# Binder variants against hydroxymyristoyl-ACP dehydratase

The binder covers a surface of hydroxymyristoyl-ACP dehydratase from Actinomycetes that combines an exposed strand edge bearing arginines, a hydrophobic patch at the start of a helix, and the surrounding loops.

Target sequence: MRGLPELLTPFEWRFARVGPDTVRTSVDSNSAVFAGHFPERPVVPGVCLIDLVRQAAAELGFPVPPGLDVARARFVDAVRPGDELETTVSAGPDGQLTGAVRRRGEPVCQIRFAAP

Starting minibinder, 64 residues: MERRWYRAEFQGWLVRLLARDDRDARRRVLFFFGYPLSMAPRVEVELDPNPPKEPGTSMMRRPR

Here is the predicted structure of the unmutated complex.
């Protein structure tokens, strides 16, 4: 179900910690993945943003099990090459992880992962 | 160019999104999941009879 055969390798995300549950990420502007979709308006695919949030959780020290699945996701704005993103991660009572991504303080997406 | 709310089902996911027409909705779903356009026949789409109140594309596991 996580078939990504036509997608190039996910971005290598680099993080700067900016708080105990928040990291900052710059979106690589040179990725070839943008050339194949919405050629007039290159955007990061949604599955890449889900992976960004998963990687952010690991960077912040949350336990991230192998094969973590998505329960729900919402994308309210497009992410483009050169964007600066801030990702905040939290854990619920059963360890269910949630991530919120913002650009310049404005919401970009929210990801709720399935309970472990 | 006018976009309308669509409801799509693909590989056990329920997706709600704004799109210009059925073809556009399928293309956006496939792009979101990283599948080629040749998979378009496997994306079920329809105009959403109960458009969401929140903006943005959403996805969730199809209810049991």
């Amino acid at each position: 179900m996580r078939g990504l055969p036509e997608l190039l390798t996910p971005f290598e995300w680099r993080f700067a910690r900016v708080g105990p549950d928040t990291v900052r990420t710059s979106v690589d502007s040179n990725s070839a993945v943008f050339a194949g979709h919405f050629p007039e308006r290159p955007v990061v695919p949604g599955v890449c943003l889900i992976d960004l949030v998963r990687q952010a959780a690991a960077e912040l020290g949350f336990p991230v099990p192998p094969g973590l699945d998505v329960a729900r996701a919402r994308f309210v704005d497009a992410v483009r090459p050169g964007d600066e993103l801030e990702t905040t991660v939290s854990a619920g009572p059963d360890g269910q992880l949630t991530g919120a991504v913002r650009r310049r303080g404005e919401p970009v997406c929210q990801i709720r992962f399935a309970a472990p | 160019m006018e976009r309308r709310w669509y409801r799509a089902e693909f590989q056990g996911w329920l997706v709600r999104l704004l799109a210009r027409d059925d073809r556009d909705a399928r293309r956006r779903v496939l792009f979101f999941f990283g599948y080629p356009l040749s998979m378009a026949p496997r994306v079920e789409v329809e105009l959403d009879p109960n458009p969401p109140k929140e903006p943005g594309t959403s996805m969730m596991r199809r209810p049991r």

All structures and changes in binding described here are computed by a model, with none measured.

At the start, the binder's helix lays Phe31 and Phe32 against the target, while its fourth strand pairs with the target's strand edge through the backbones of Thr57, Met59 and Arg61. Each variant is compared with the parent, the best design so far. Target residues are always labelled as such, and all others belong to the binder.

## Leucine in place of Pro55

Q: What does a more flexible residue do in this loop?

A: Predicted binding is essentially unchanged, and the parent stays. The Pro55 backbone hydrogen-bonds to target Arg74, whereas leucine only grazes target Arg74 and Val76. That bond appears dispensable.

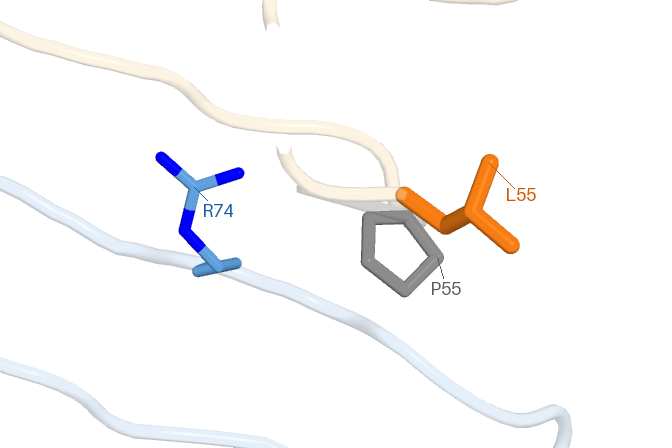
Leucine (orange) in place of Pro55 (gray), with target Arg74 (blue). Throughout, dashed lines are the polar contacts of just the one model drawn; the text goes by what most predictions agree on, which may be fewer bonds.

## Proline in place of Phe33

Q: How does proline fare in the binder's helix?

A: The variant is a poorer predicted binder and is dropped. Phe33 only brushes target Val47 in this parent, yet the variant cannot be placed reliably. Proline lacks an amide hydrogen and may distort the helix.

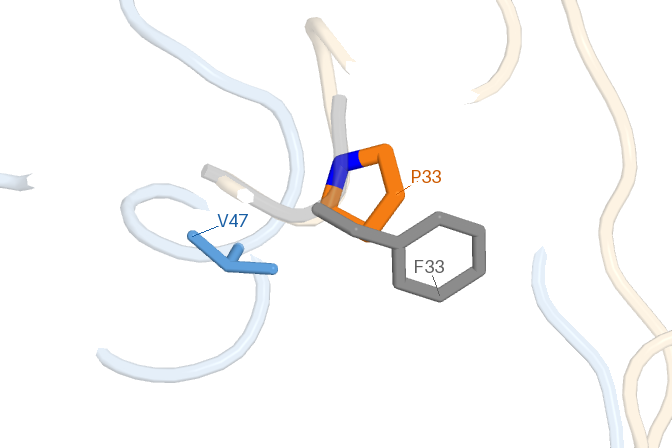
Proline in place of Phe33, overlaid on the parent's pose, with target Val47.

## Leucine in place of Arg27

Q: Does removing this charge from the helix matter?

A: The swap is predicted to be neutral, so Arg27 remains. Neither side chain makes lasting contact with the target, which probably explains the indifference.

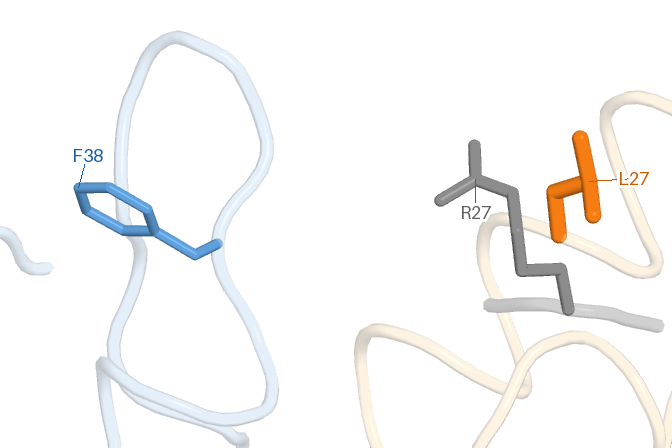
Leucine in place of Arg27, with target Phe38.

## Leucine in place of Phe32

Q: What follows when this helix residue becomes smaller but stays hydrophobic?

A: Leucine is predicted to stabilize the complex and is carried forward. Phe32 rests against target Gly46 and Phe75, with a backbone hydrogen bond to target Val47. Leucine keeps that bond and the contact with target Phe75, and adds a backbone bond to target Gly46. Its smaller size may let the backbone settle against the start of the target helix, where amide groups typically need partners.

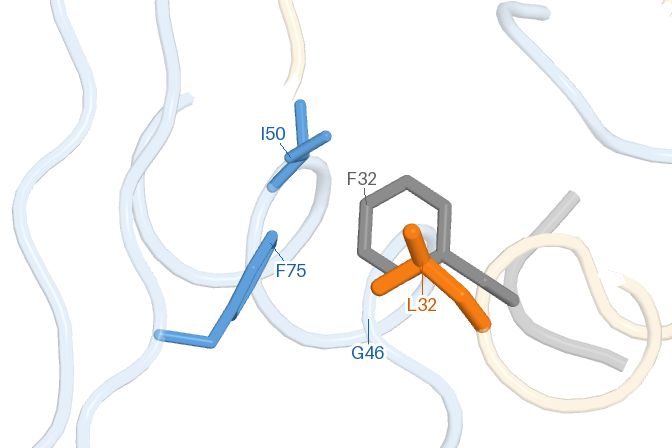
Leucine in place of Phe32, with target Gly46, Ile50 and Phe75.

## Threonine in place of Phe31

Q: How does a small polar residue compare with this ring on the helix?

A: It makes a far better predicted binder, which becomes the parent. Phe31 lies against target Val43, Val44 and Pro45, whereas threonine meets target Phe38. The ring may have been too bulky for a comfortable fit against this target loop.

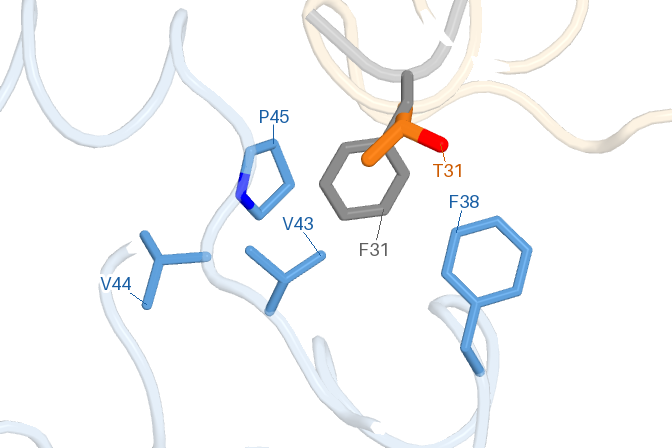
Threonine in place of Phe31, with target Phe38, Val43, Val44 and Pro45.

## Valine in place of Leu32, leucine in place of Gly34

Q: What comes of changing the helix and the following loop together?

A: The pair is predicted to destabilize the complex greatly and is discarded. Valine keeps the backbone bonds but loses target Phe75. Leu34 presses on target His37 and Pro45, which glycine only skims. Thr31 gains target His37, but Trp13 loses target Pro5, and Phe33 loses target Pro5 and Val47. Either valine's shorter reach or the added loop bulk could be responsible.

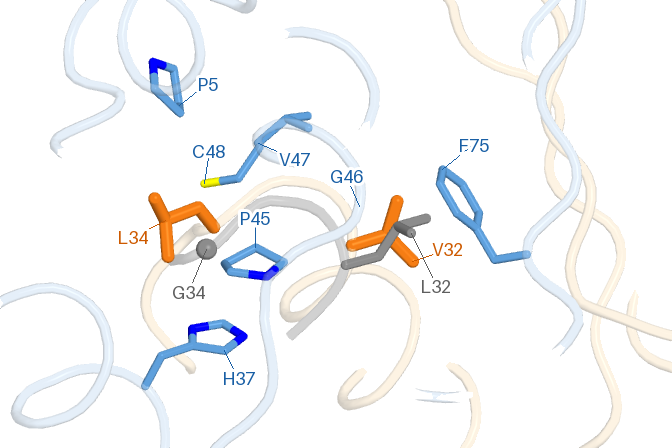
Valine in place of Leu32 and leucine in place of Gly34, with target Pro5, His37, Pro45 and Phe75 among the residues shown.

## Aspartate in place of Arg61

Q: What does reversing this charge on the fourth strand do?

A: It yields a poorer predicted binder, so arginine stays. Arg61 forms a salt bridge with target Asp69, touches target Arg2 and hydrogen-bonds to the backbone of target Met1 and Gly3. Aspartate pairs with target Arg72 instead, and the binder shifts. Met59 loses target Ile50 and its backbone bond to target Ala73, while Arg16 approaches the like-charged target Arg72. The new salt bridge apparently cannot repay these costs.

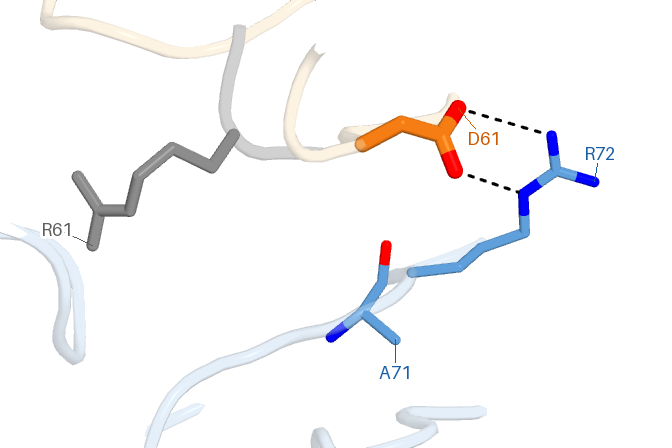
Aspartate in place of Arg61, with the parent overlaid on the variant's pose beside target Ala71 and Arg72.

## Asparagine in place of Met60, alanine in place of Arg62

Q: How do shorter side chains fare in the fourth strand and the tail beyond it?

A: Together they give a better predicted binder, and both enter the parent. Residue 60 only grazes target Ala71 and Arg72 before and after, and residue 62 has no lasting partner. The contacts do not explain the gain, and neither swap can be credited alone.

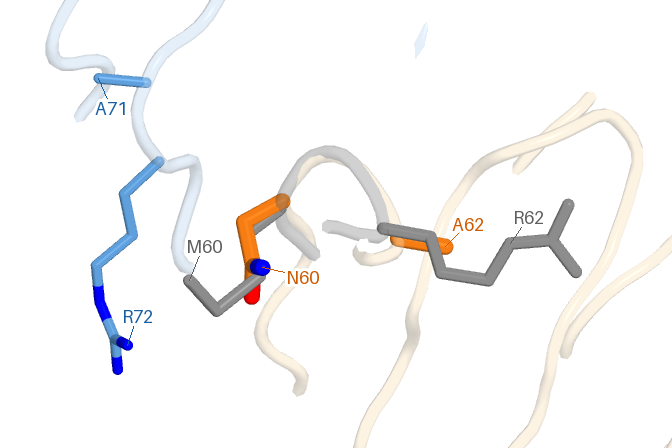
Asparagine in place of Met60 and alanine in place of Arg62, with target Ala71 and Arg72.

## Valine in place of Gly34, tyrosine in place of Thr57

Q: What does extra bulk do in the loop and the fourth strand?

A: The result is a far poorer predicted binder, which is set aside. Val34 gains packing against target Pro45, and Tyr57 against target Phe75 while keeping its backbone bond. However, Leu32 loses target Phe75, and Arg61 loses its bond to target Gly3. The new contacts may displace more useful ones.

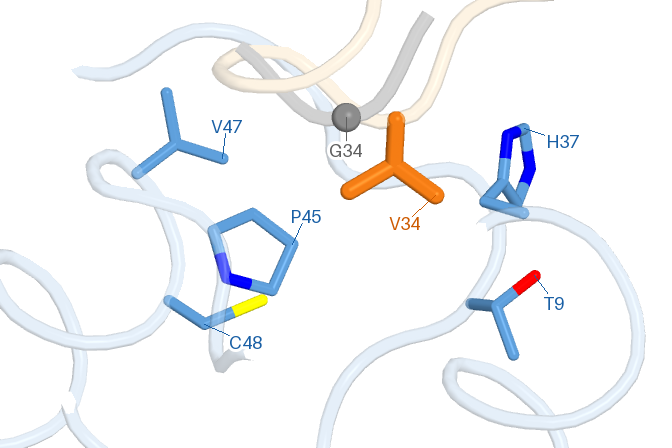
Valine in place of Gly34, with target Thr9, His37, Pro45, Val47 and Cys48.

## Methionine in place of Phe33, glutamate in place of Ser58

Q: How does a flexible helix side chain combine with an acid on the fourth strand?

A: These swaps are predicted to destabilize the complex severely, and neither is kept. In this parent Phe33 sits against target Pro5 and Val47, whereas methionine only brushes target Pro45 and Val47. Glutamate turns serine's faint contact with target Arg72 into a salt bridge, but Met59 loses target Ile50. Lost hydrophobic packing plausibly outweighs the added charge pair.

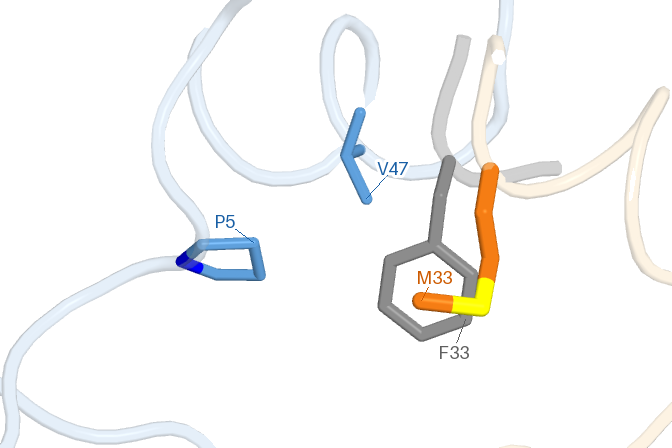
Methionine in place of Phe33, with target Pro5 and Val47.

## Serine in place of Leu32

Q: What happens when this helix position turns small and polar?

A: Serine makes a much poorer predicted binder, so leucine stays. Leu32 contacts target Phe75 and bonds to the backbone of target Gly46 and Val47, while the variant finds no dependable pose. Those backbone bonds may need a hydrophobic side chain to seat them.

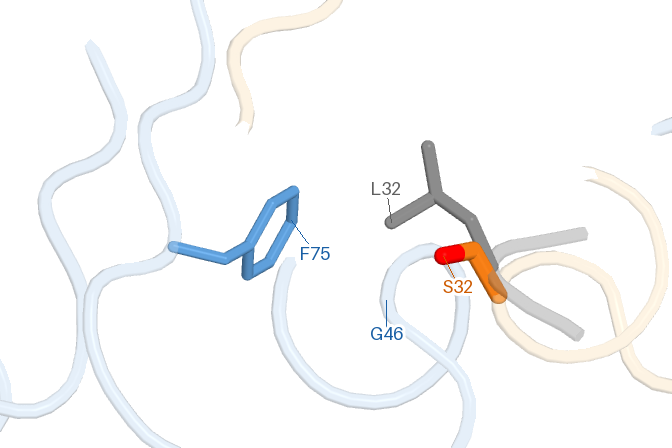
Serine in place of Leu32, with target Gly46 and Phe75.

## Phenylalanine in place of Leu32

Q: How does the original ring fare in the present helix?

A: It is predicted to destabilize the complex strongly and is not adopted. The ring meets target Gly46 and Phe75, and Trp13 gains target Leu4, but the backbone bond to target Val47 disappears. Again, phenylalanine seems too large to allow the full backbone pairing.

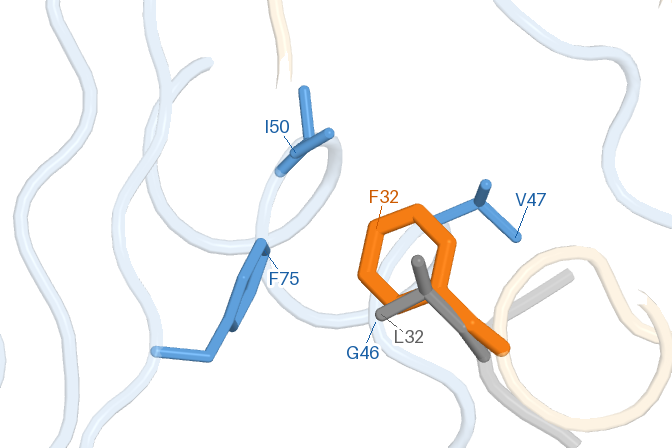
Phenylalanine in place of Leu32, with target Gly46, Val47, Ile50 and Phe75.

## Glutamate in place of Leu32, lysine in place of Glu54

Q: What results from adding a helix charge and reversing a loop charge?

A: This variant is a far poorer predicted binder and is dropped. No reliable pose emerges, so any explanation rests on the parent. Glutamate would put a charge where Leu32 meets target Phe75, and lysine would face target Arg72 and Arg74, the salt-bridge partners of Glu54. Either could be costly.

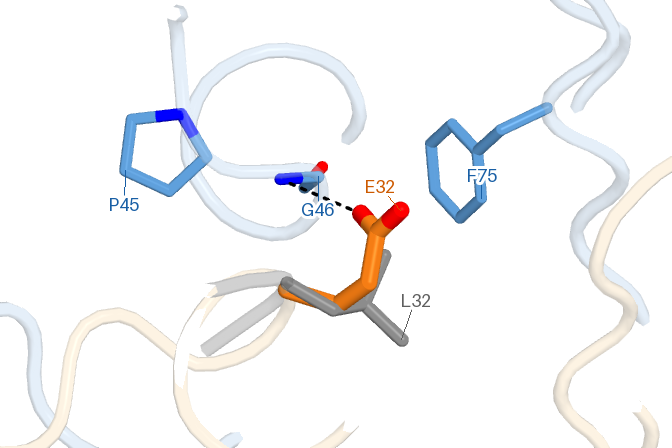
Glutamate in place of Leu32, with target Pro45, Gly46 and Phe75.

## Alanine in place of Tyr35, tryptophan in place of Glu54

Q: What if one loop gives up an aromatic residue and another receives one?

A: The complex is predicted to be greatly destabilized, and the parent stands. Tyr35 hydrogen-bonds to target Glu6 and leans on target Leu8, while alanine merely skims target His37. Tryptophan still lies against target Arg74 but forfeits the salt bridges of Glu54. Both losses may contribute.

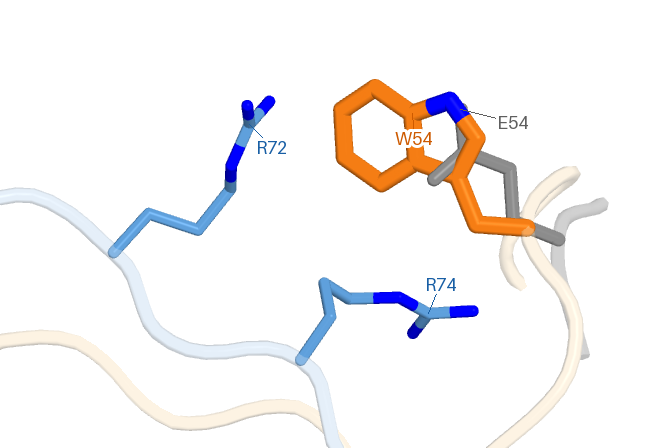
Tryptophan in place of Glu54, with target Arg72 and Arg74.

## Methionine in place of Thr31

Q: Does a longer, nonpolar side chain make a difference at this helix position?

A: Predicted binding is about level, and threonine is retained. Both residues contact target Phe38. The earlier gain here therefore probably owes more to removing the rigid ring than to adding a hydroxyl.

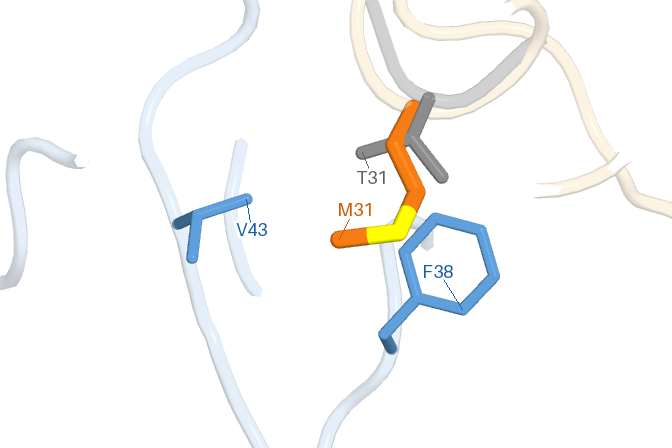
Methionine in place of Thr31, with target Phe38 and Val43.

## Valine in place of Tyr35, glutamate in place of Arg61

Q: How do a smaller loop residue and an acidic strand residue fare together?

A: They produce a much poorer predicted binder and are left behind. Valine loses the bond to target Glu6 and scarcely reaches target Leu8 and His37. Glutamate gives up target Gly3 and Asp69, only brushing target Arg2. Repulsion from target Asp69 is plausible, though the effects of the swaps cannot be separated.

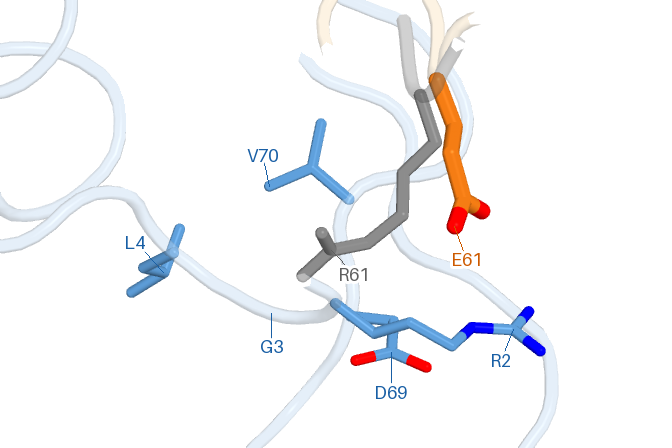
Glutamate in place of Arg61, with target Arg2, Gly3, Leu4, Asp69 and Val70.

## Leucine in place of Phe33

Q: How does an aliphatic side chain compare with the ring at this helix position?

A: Leucine is predicted to destabilize the complex sharply, so Phe33 stays. Firm packing against target Pro5 and Val47 fades to light contact, and Tyr35 trades target Leu8 for target Pro5. The broad ring seems to span a gap that leucine cannot fill.

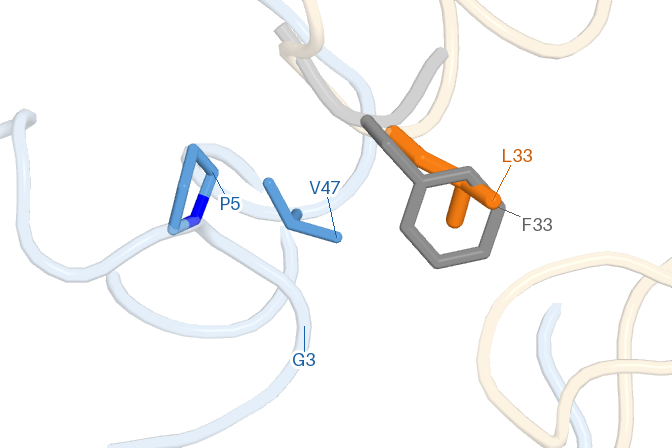
Leucine in place of Phe33, with target Gly3, Pro5 and Val47.

## The resulting design

The best design overall carries threonine in place of Phe31, leucine in place of Phe32, asparagine in place of Met60 and alanine in place of Arg62. It is a far better predicted binder than the start, and its interface is modelled with confidence.

Final sequence: MERRWYRAEFQGWLVRLLARDDRDARRRVLTLFGYPLSMAPRVEVELDPNPPKEPGTSMNRAPR

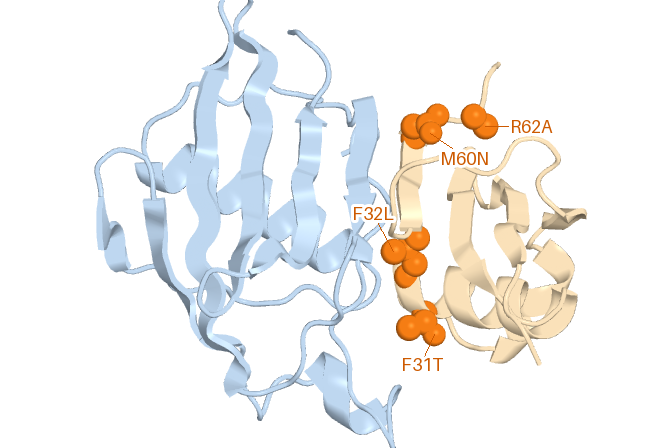
The final complex, with the target pale blue, the binder pale orange and side chains that differ from the start as orange spheres.

## What this target wants from a binder

The predictions favor a helix whose side chains are sized position by position. Threonine or methionine suits position 31, beside target Phe38. Leucine at 32 reaches target Phe75 while allowing backbone bonds to target Gly46 and Val47. Phenylalanine at 33 covers target Pro5 and Val47.

In the modelled complex, Thr57 and Met59 pair with the target's strand edge, and Trp13 and Met59 add hydrophobic packing, although neither of these last two is varied. Arginine is favored at 61, facing target Asp69. Glu54 near target Arg72 and Arg74, Tyr35 near target Glu6 and Leu8, and the small Gly34 also look worth keeping, on evidence from paired swaps only.

The predictions disfavor phenylalanine at 31 or 32, polar residues at 32, proline or leucine at 33, and acids at 61. They also caution against gaining a new contact at the expense of the packing and backbone bonds already in place.